# Reshaping a minibinder against a PadR-family regulator

The surface this minibinder covers on its target, a PadR-family DNA-binding transcriptional regulator, has two parts. Helices display tyrosines beside a glutamate, while neighboring strands mix hydrophobic side chains with arginines and a lysine.

Target sequence: MSNSNLIKGSLQTIILKLLEENEKMYGYEITQKVKELTAGEIKITEGALYPALHKLEAEGLLTTEIQQVDNRVRKYYSLTKDGQKEVSSKLAELQAFVENMQRIINPGLKPELGF

Starting binder, 94 residues: HEEEEEEELRLIEKKVRELEKEVDELYREIKEYGFYNEDIEDMLSYFEEIKEDILIAIENKDLEIAIEYLEELESILLDIEDYLKEKIREAEAQ

The two are predicted to dock like this:
């Protein structure tokens, strides 16, 4: 997966954003949503996803819920109150990073958003 | 106390072996349909990683960690089942 290293630094913010928009999600839903939003151009492996989820949970930004599915359990992730407060800040950081990357890639072109 | 925890650890190991068998069956079904690719390979690889983490937790007699990893392992198995069901539905709708 050639994009996995490029996404690694933004993966936590992507997770937080998805969970802000969707009350709770399980791992496969998260990987599929990113794939859908990027028309398959960005794929997140479960091996990259779950360590990021665990770090966010350890930081108190996510919580988990176990649901029975037939004779198995499925783990769902959702934002805590702290996670909900943190989303705006992390999104602003990611947006600034994207704008800086655009300045490097397209010198002389200013990224103009919302206008 | 300690004997109860060791019995729970043995039950967890038994559950892990059952999940291994289920994943092997899913793997064969995925290959039979021709749905094996990078996506499912990554999911199967992570299943193996968590399985090994559970076995290490059992060896260390860490019941709480073994339980947490077992819950994750079951969730990953459901992820793999969702992948297969989705691909079967897509292929049969054509």
């Amino acid at each position: 997966m050639s994009n996995s290293n490029l996404i690694k630094g933004s993966l936590q913010t992507i997770i937080l954003k998805l969970l802000e928009e969707n009350e709770k999600m399980y791992g496969y839903e998260i990987t599929q949503k990113v794939k859908e939003l990027t028309a398959g151009e960005i794929k997140i492996t479960e091996g990259a996803l779950y360590p990021a989820l665990h770090k966010l949970e350890a930081e108190g930004l996510l919580t988990t819920e176990i649901q029975q599915v037939d004779n198995r359990v499925r783990k769902y992730y959702s934002l805590t109150k702290d996670g909900q407060k943190e989303v705006s800040s992390k999104l602003a950081e990611l947006q600034a990073f994207v704008e800086n990357m655009q300045r490097i890639i397209n010198p002389g072109l200013k990224p103009e958003l919302g206008f | 106390h300690e004997e109860e925890e060791e019995e729970e650890l043995r039950l967890i190991e038994k559950k892990v072996r059952e999940l291994e068998k289920e994943v092997d069956e899913l793997y064969r079904e995925i290959k039979e349909y021709g749905f094996y690719n990078e996506d499912i390979e990554d999911m199967l690889s992570y299943f193996e990683e968590i399985k090994e983490d559970i076995l290490i937790a059992i060896e260390n007699k860490d019941l709480e960690i073994a339980i947490e990893y077992l819950e994750e392992l079951e969730s990953i198995l459901l992820d793999i089942e969702d992948y297969l069901k989705e691909k079967i539905r897509e292929a049969e709708a054509q």

All structures and binding effects here are computed rather than measured. Each variant is built on the running best and compared with it.

## E71I/I76L/D79N

E71I/I76L/D79N in the binder is predicted to weaken binding greatly. All three sit on helix 3, where E71 originally lies against target I66 and V73, I76 against target Y50, and D79 hydrogen-bonds to that tyrosine. The variant has no reliable pose, so contacts cannot identify the culprit.

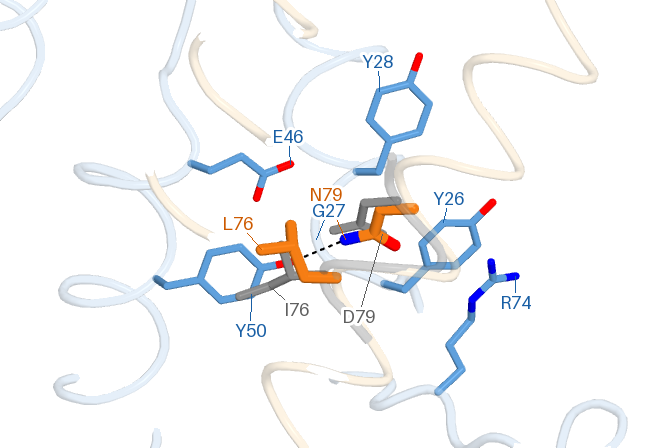
D79N and I76L near target Y28, E46 and Y50, with old side chains gray, new ones orange and target residues blue. The close-ups each come from a single predicted structure, whose polar contacts are dashed; a bond that most other predictions lack is treated as absent in the text.

## E22K/D39A

For mutant E22K/D39A, predicted binding is sharply diminished. Binder E22 on helix 1 and D39 on helix 2 form salt bridges with target R72 and K43, respectively. Reversing one charge and deleting the other may explain why no convincing complex emerges.

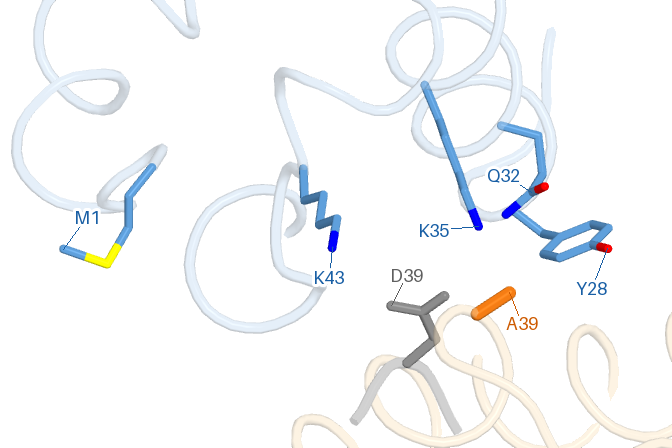
D39A near target Q32, K35 and K43.

## E71F/D79N

E71F/D79N is predicted to be highly detrimental relative to the running best. An aromatic ring replaces the acid beside target I66 and V73, and an amide replaces the one bonded to target Y50. The binder's placement becomes uncertain, leaving the cause open.

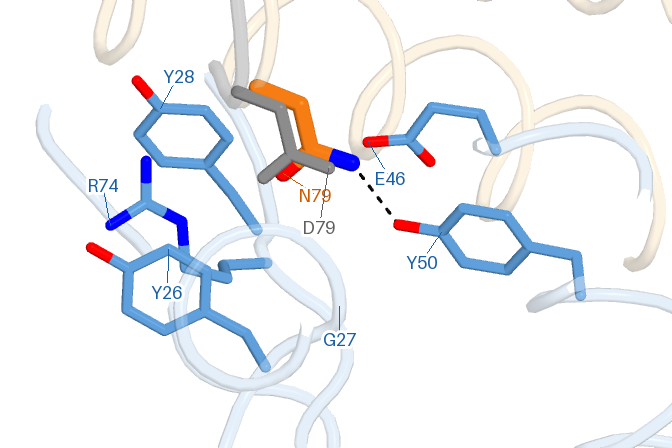
D79N near target Y28, E46, Y50 and R74.

## E72D/E74K/D79E

Following E72D/E74K/D79E, the binder is expected to bind far more weakly. Shortening binder E72 could break its hydrogen bond to target H54, K74 could repel target R72, and E79 could crowd target E46. Without a dependable pose, these remain guesses.

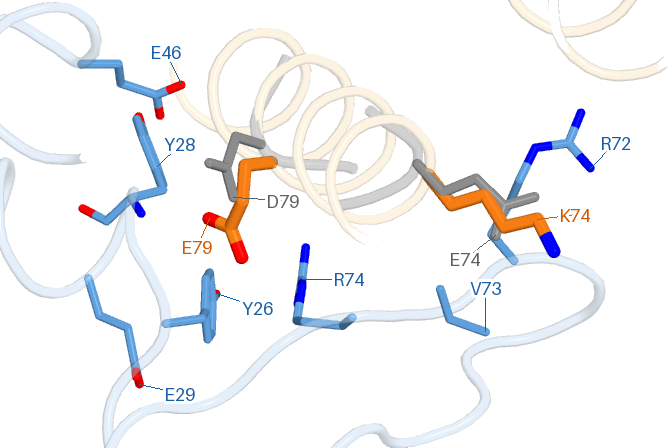
D79E and E74K overlaid on the earlier pose, near target E46, R72 and V73.

## K15I/E22L/D42N

In the K15I/E22L/D42N variant, the modelled interaction is greatly weakened. Binder K15 originally only grazes target N71, but E22 pairs with target R72 and D42 rests on target T45. Losing the salt bridge is a plausible cause, though the variant cannot be placed reliably.

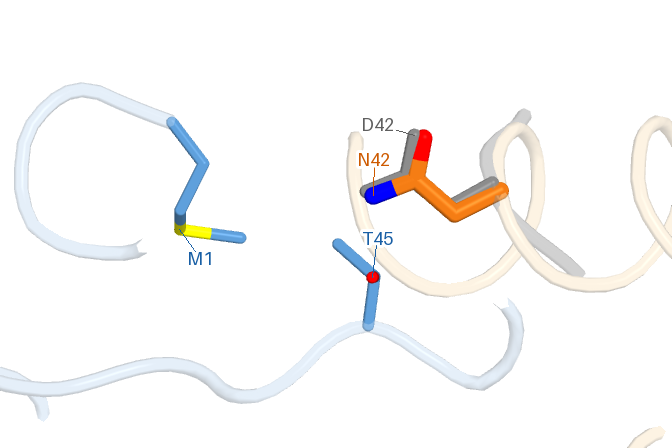
D42N overlaid on the earlier pose, near target T45.

## D39S/D82S

D39S/D82S weakens predicted binding severely. Binder D39 pairs with target K43, while D82 pairs with target R74 and hydrogen-bonds to target Y26. Short, neutral serines cannot supply either salt bridge, which may be why no clear binding mode remains.

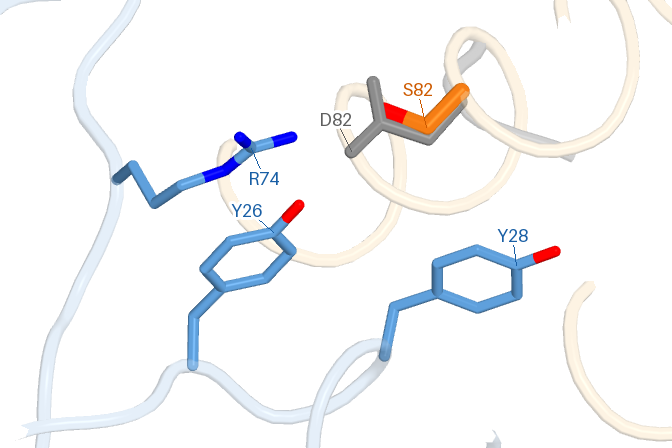
D82S overlaid on the earlier pose, near target Y26, Y28 and R74.

## L19I/E68M/E74Q

For mutant L19I/E68M/E74Q, computed binding is roughly preserved. Binder positions 19 and 68 lose only marginal contacts. Q74 still lies against target V73 and now hydrogen-bonds to its backbone. Elsewhere, binder E71 gains a salt bridge to target K75 while I76 leaves target Y50, perhaps an even trade.

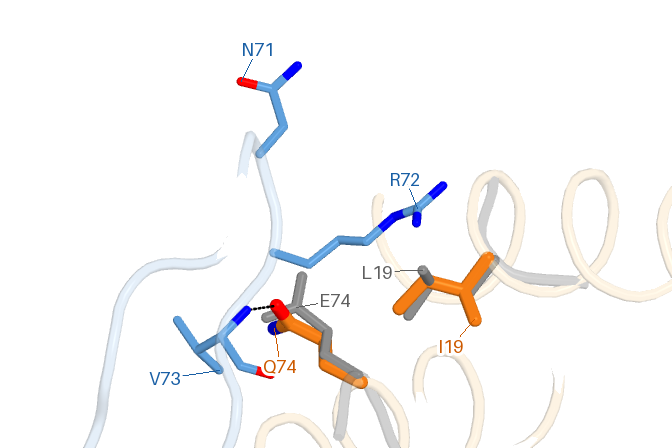
E74Q and L19I near target R72 and V73.

## K15E/D79S

K15E/D79S is expected to be very damaging to binding. Binder K15 hardly reaches the target, whereas D79 touches target Y28, E46 and Y50. That makes the serine the likelier suspect, but there is no trustworthy pose to check. The starting design remains the running best.

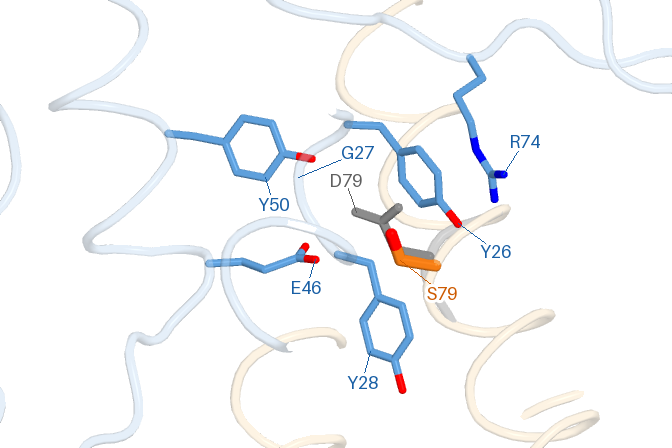
D79S overlaid on the earlier pose, near target Y28, E46 and Y50.

## E71I/S75D

Following E71I/S75D, the binder is predicted to bind more strongly. Its S75 only brushes the target, but D75 forms a salt bridge with target R74 and hydrogen bonds involving the backbone at target R74 and K75. Binder I71 keeps contact with target V73, although I76 and L78 lose some contacts.

The aspartate plausibly anchors helix 3 to this basic strand, though the swaps are not tested separately. Both carry forward.

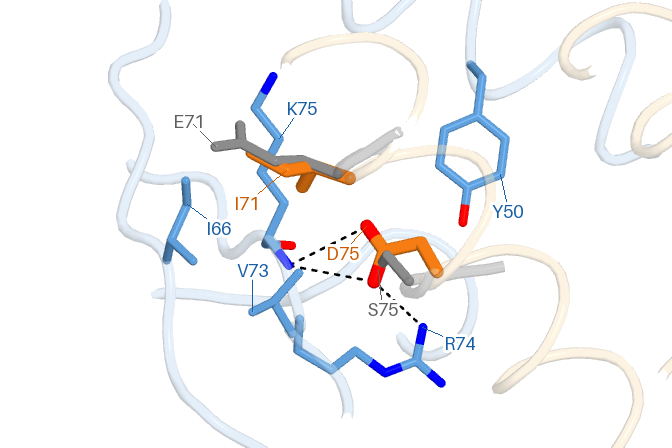
S75D and E71I near target V73, R74 and K75.

## D39E/D79N

In the D39E/D79N variant, the modelled interaction is strengthened. The longer binder E39 trades target K43 for a salt bridge with K35 and a hydrogen bond to Q32. Binder D79 pairs with target R74 but sits close to the like-charged target E46. Neutral N79 gives up that salt bridge and hydrogen-bonds to target E46, Y50 and R74. Binder D75 also gains a hydrogen bond to target Y50.

Both swaps are kept. D79N also appears in two earlier, much poorer variants, so context seems to matter: perhaps this charge becomes dispensable once binder D75 pairs with target R74.

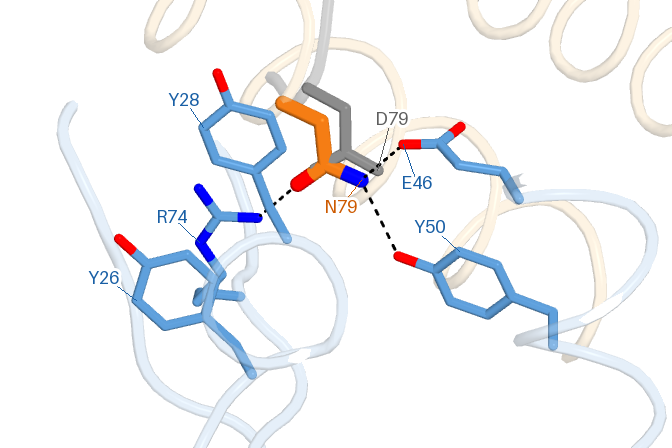
D79N near target E46, Y50 and R74.

## L19I/M43V/E74S

L19I/M43V/E74S leaves predicted binding about where it was. The smaller binder V43 loses target Y28 but retains E46, and I19 makes no lasting contact. Binder S74 stops leaning on target V73 yet keeps the hydrogen bond to its backbone. The lost packing appears expendable, and the running best stands.

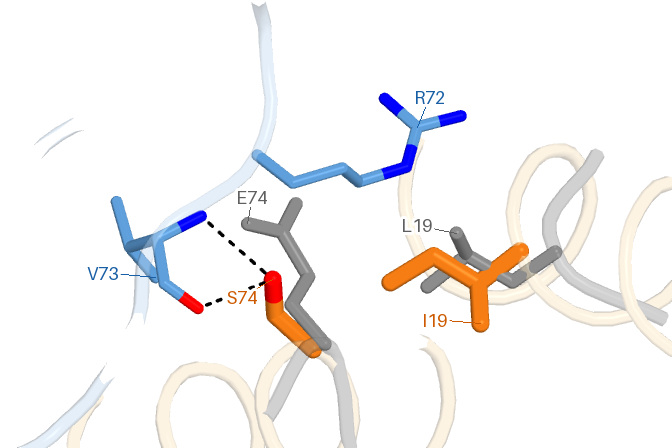
E74S and L19I near target R72 and V73.

## L19I/E72D/Y83F

For mutant L19I/E72D/Y83F, predicted binding is diminished. Binder positions 19 and 83 are peripheral before and after. D72 keeps the hydrogen bond to target H54 and gains a salt bridge to target K75, but no longer rests on target Y50. Glutamate's extra carbon may be worth more here than the new charge pair.

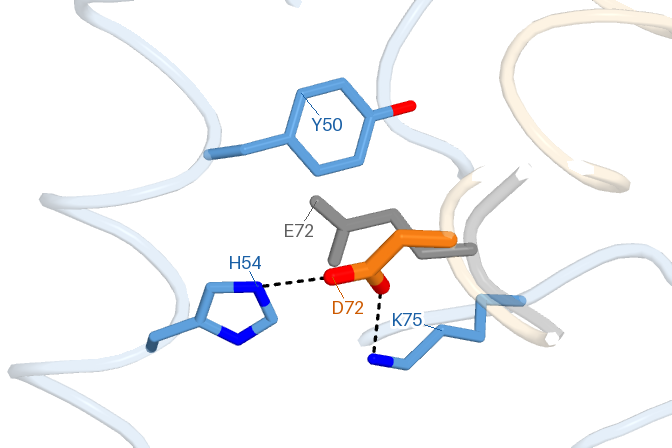
E72D near target Y50, H54 and K75.

## L19I/E74S

L19I/E74S is expected to be about neutral relative to the running best. Binder I19 skims target R72 as leucine does, and S74 again sheds packing while holding the backbone of target V73. A small polar side chain seems sufficient there. The running best is unchanged.

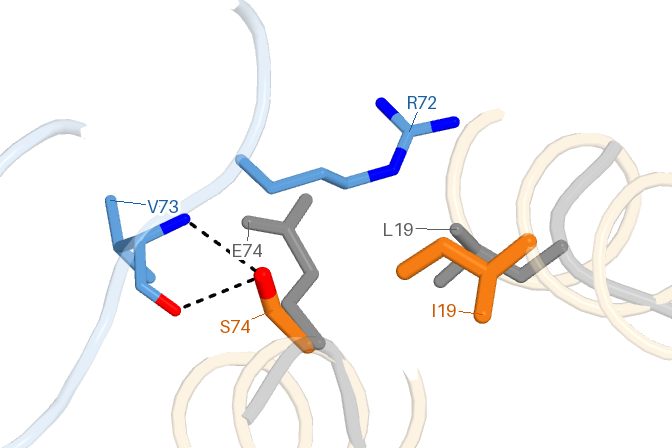
E74S and L19I beside target R72 and V73.

## D42E/D75S

Following D42E/D75S, the binder is predicted to bind far more weakly. Restoring serine at binder position 75 erases its bonds to target Y50, R74 and K75. Binder E42 still touches target T45 but lacks aspartate's hydrogen bond to the backbone of target E46.

The losses spread: binder M43 leaves target E46, while E72 and N79 lose hydrogen bonds to target H54 and Y50, respectively. This fits an anchoring role for D75, although D42E may share the blame.

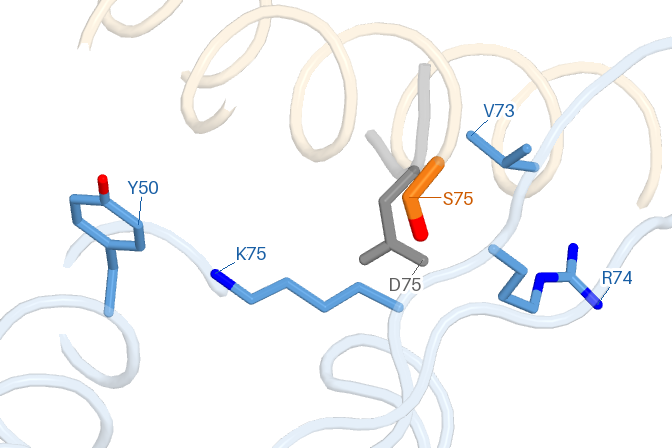
D75S near target Y50, R74 and K75.

## L19I/E74S/I76L

In the L19I/E74S/I76L variant, the computed interaction is strengthened. Binder I76 only grazes target E46, whereas L76 settles against target Y50. S74 retains its bond to the target V73 backbone, and I19 has no stable contact.

Because L19I/E74S alone is about neutral, the gain points to I76L. Leucine branches farther from the backbone than isoleucine, which may help it reach the ring in this setting, though it does not rescue the first variant. All three swaps carry forward.

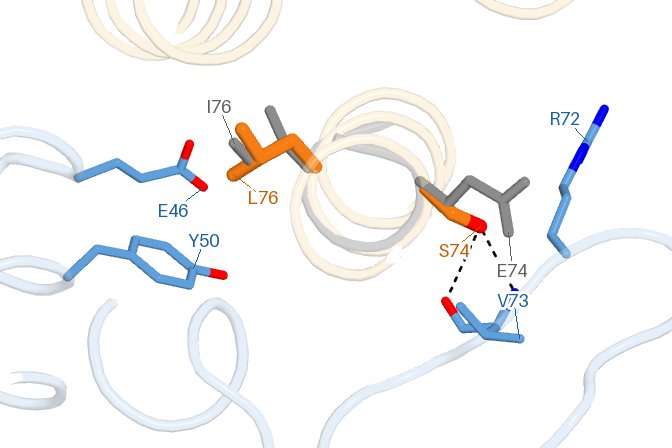
E74S and I76L near target E46, Y50 and V73.

## L77T/D82E

L77T/D82E leaves predicted binding essentially as is. Binder T77 touches target R72 as leucine does. E82 preserves aspartate's contacts with target Y26, Y28 and R74 and adds packing against Y26. The extra contact brings no evident net benefit, and neither swap is kept.

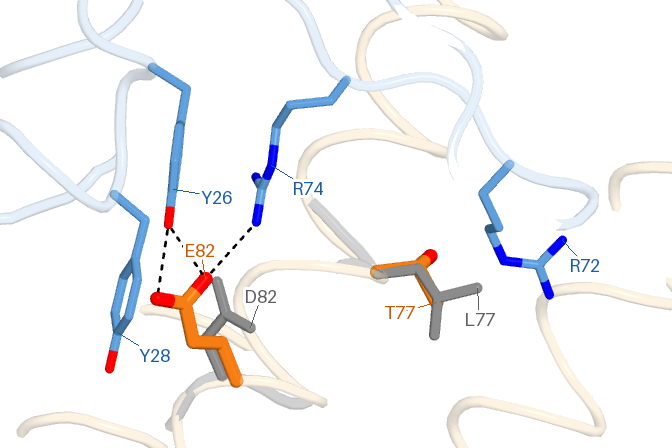
D82E and L77T near target Y26, Y28, R72 and R74.

## The final design: L19I/D39E/E71I/E74S/S75D/I76L/D79N

The best design overall combines these seven swaps and is predicted to bind far better than the start, with a confidently modelled interface.

Final sequence: HEEEEEEELRLIEKKVREIEKEVDELYREIKEYGFYNEEIEDMLSYFEEIKEDILIAIENKDLEIAIEYLIELSDLLLNIEDYLKEKIREAEAQ

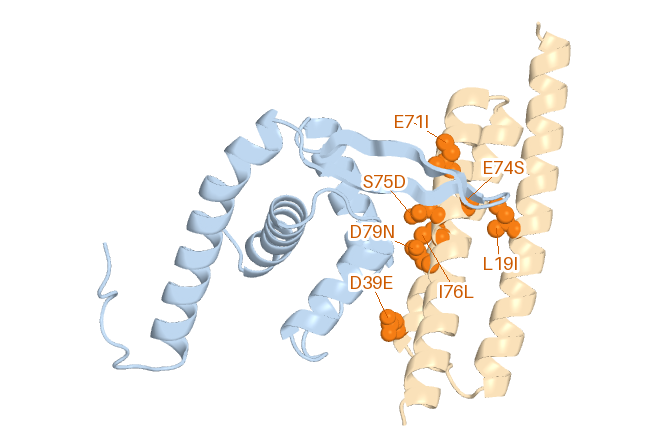
The final complex, with the target pale blue, the binder pale orange and side chains that differ from the start as orange spheres.

## What this target wants

The predictions favor an interface centered on binder helix 3. They prefer aspartate at 75, facing target R74 and the K75 backbone, and, alongside it, asparagine at 79 to link target E46, Y50 and R74. Leucine at 76 and glutamate at 72 suit the ring of target Y50, while either acid at 82 can serve target Y26 and R74. Hydrophobic binder I71 and L78 cover the target's strands.

Around that center, the favored design keeps acids at binder positions 22, 39 and 42, facing target R72, K35 and the E46 backbone, respectively. Binder positions 19, 43 and 77 tolerate the swaps tried, and 74 accepts glutamine or serine.

The predictions argue against removing the acids at 22, 39 or 82, shortening 72, returning 75 to serine, or changing 79 without D75 in place. Each warning comes from combined swaps, so none is pinned on one residue alone.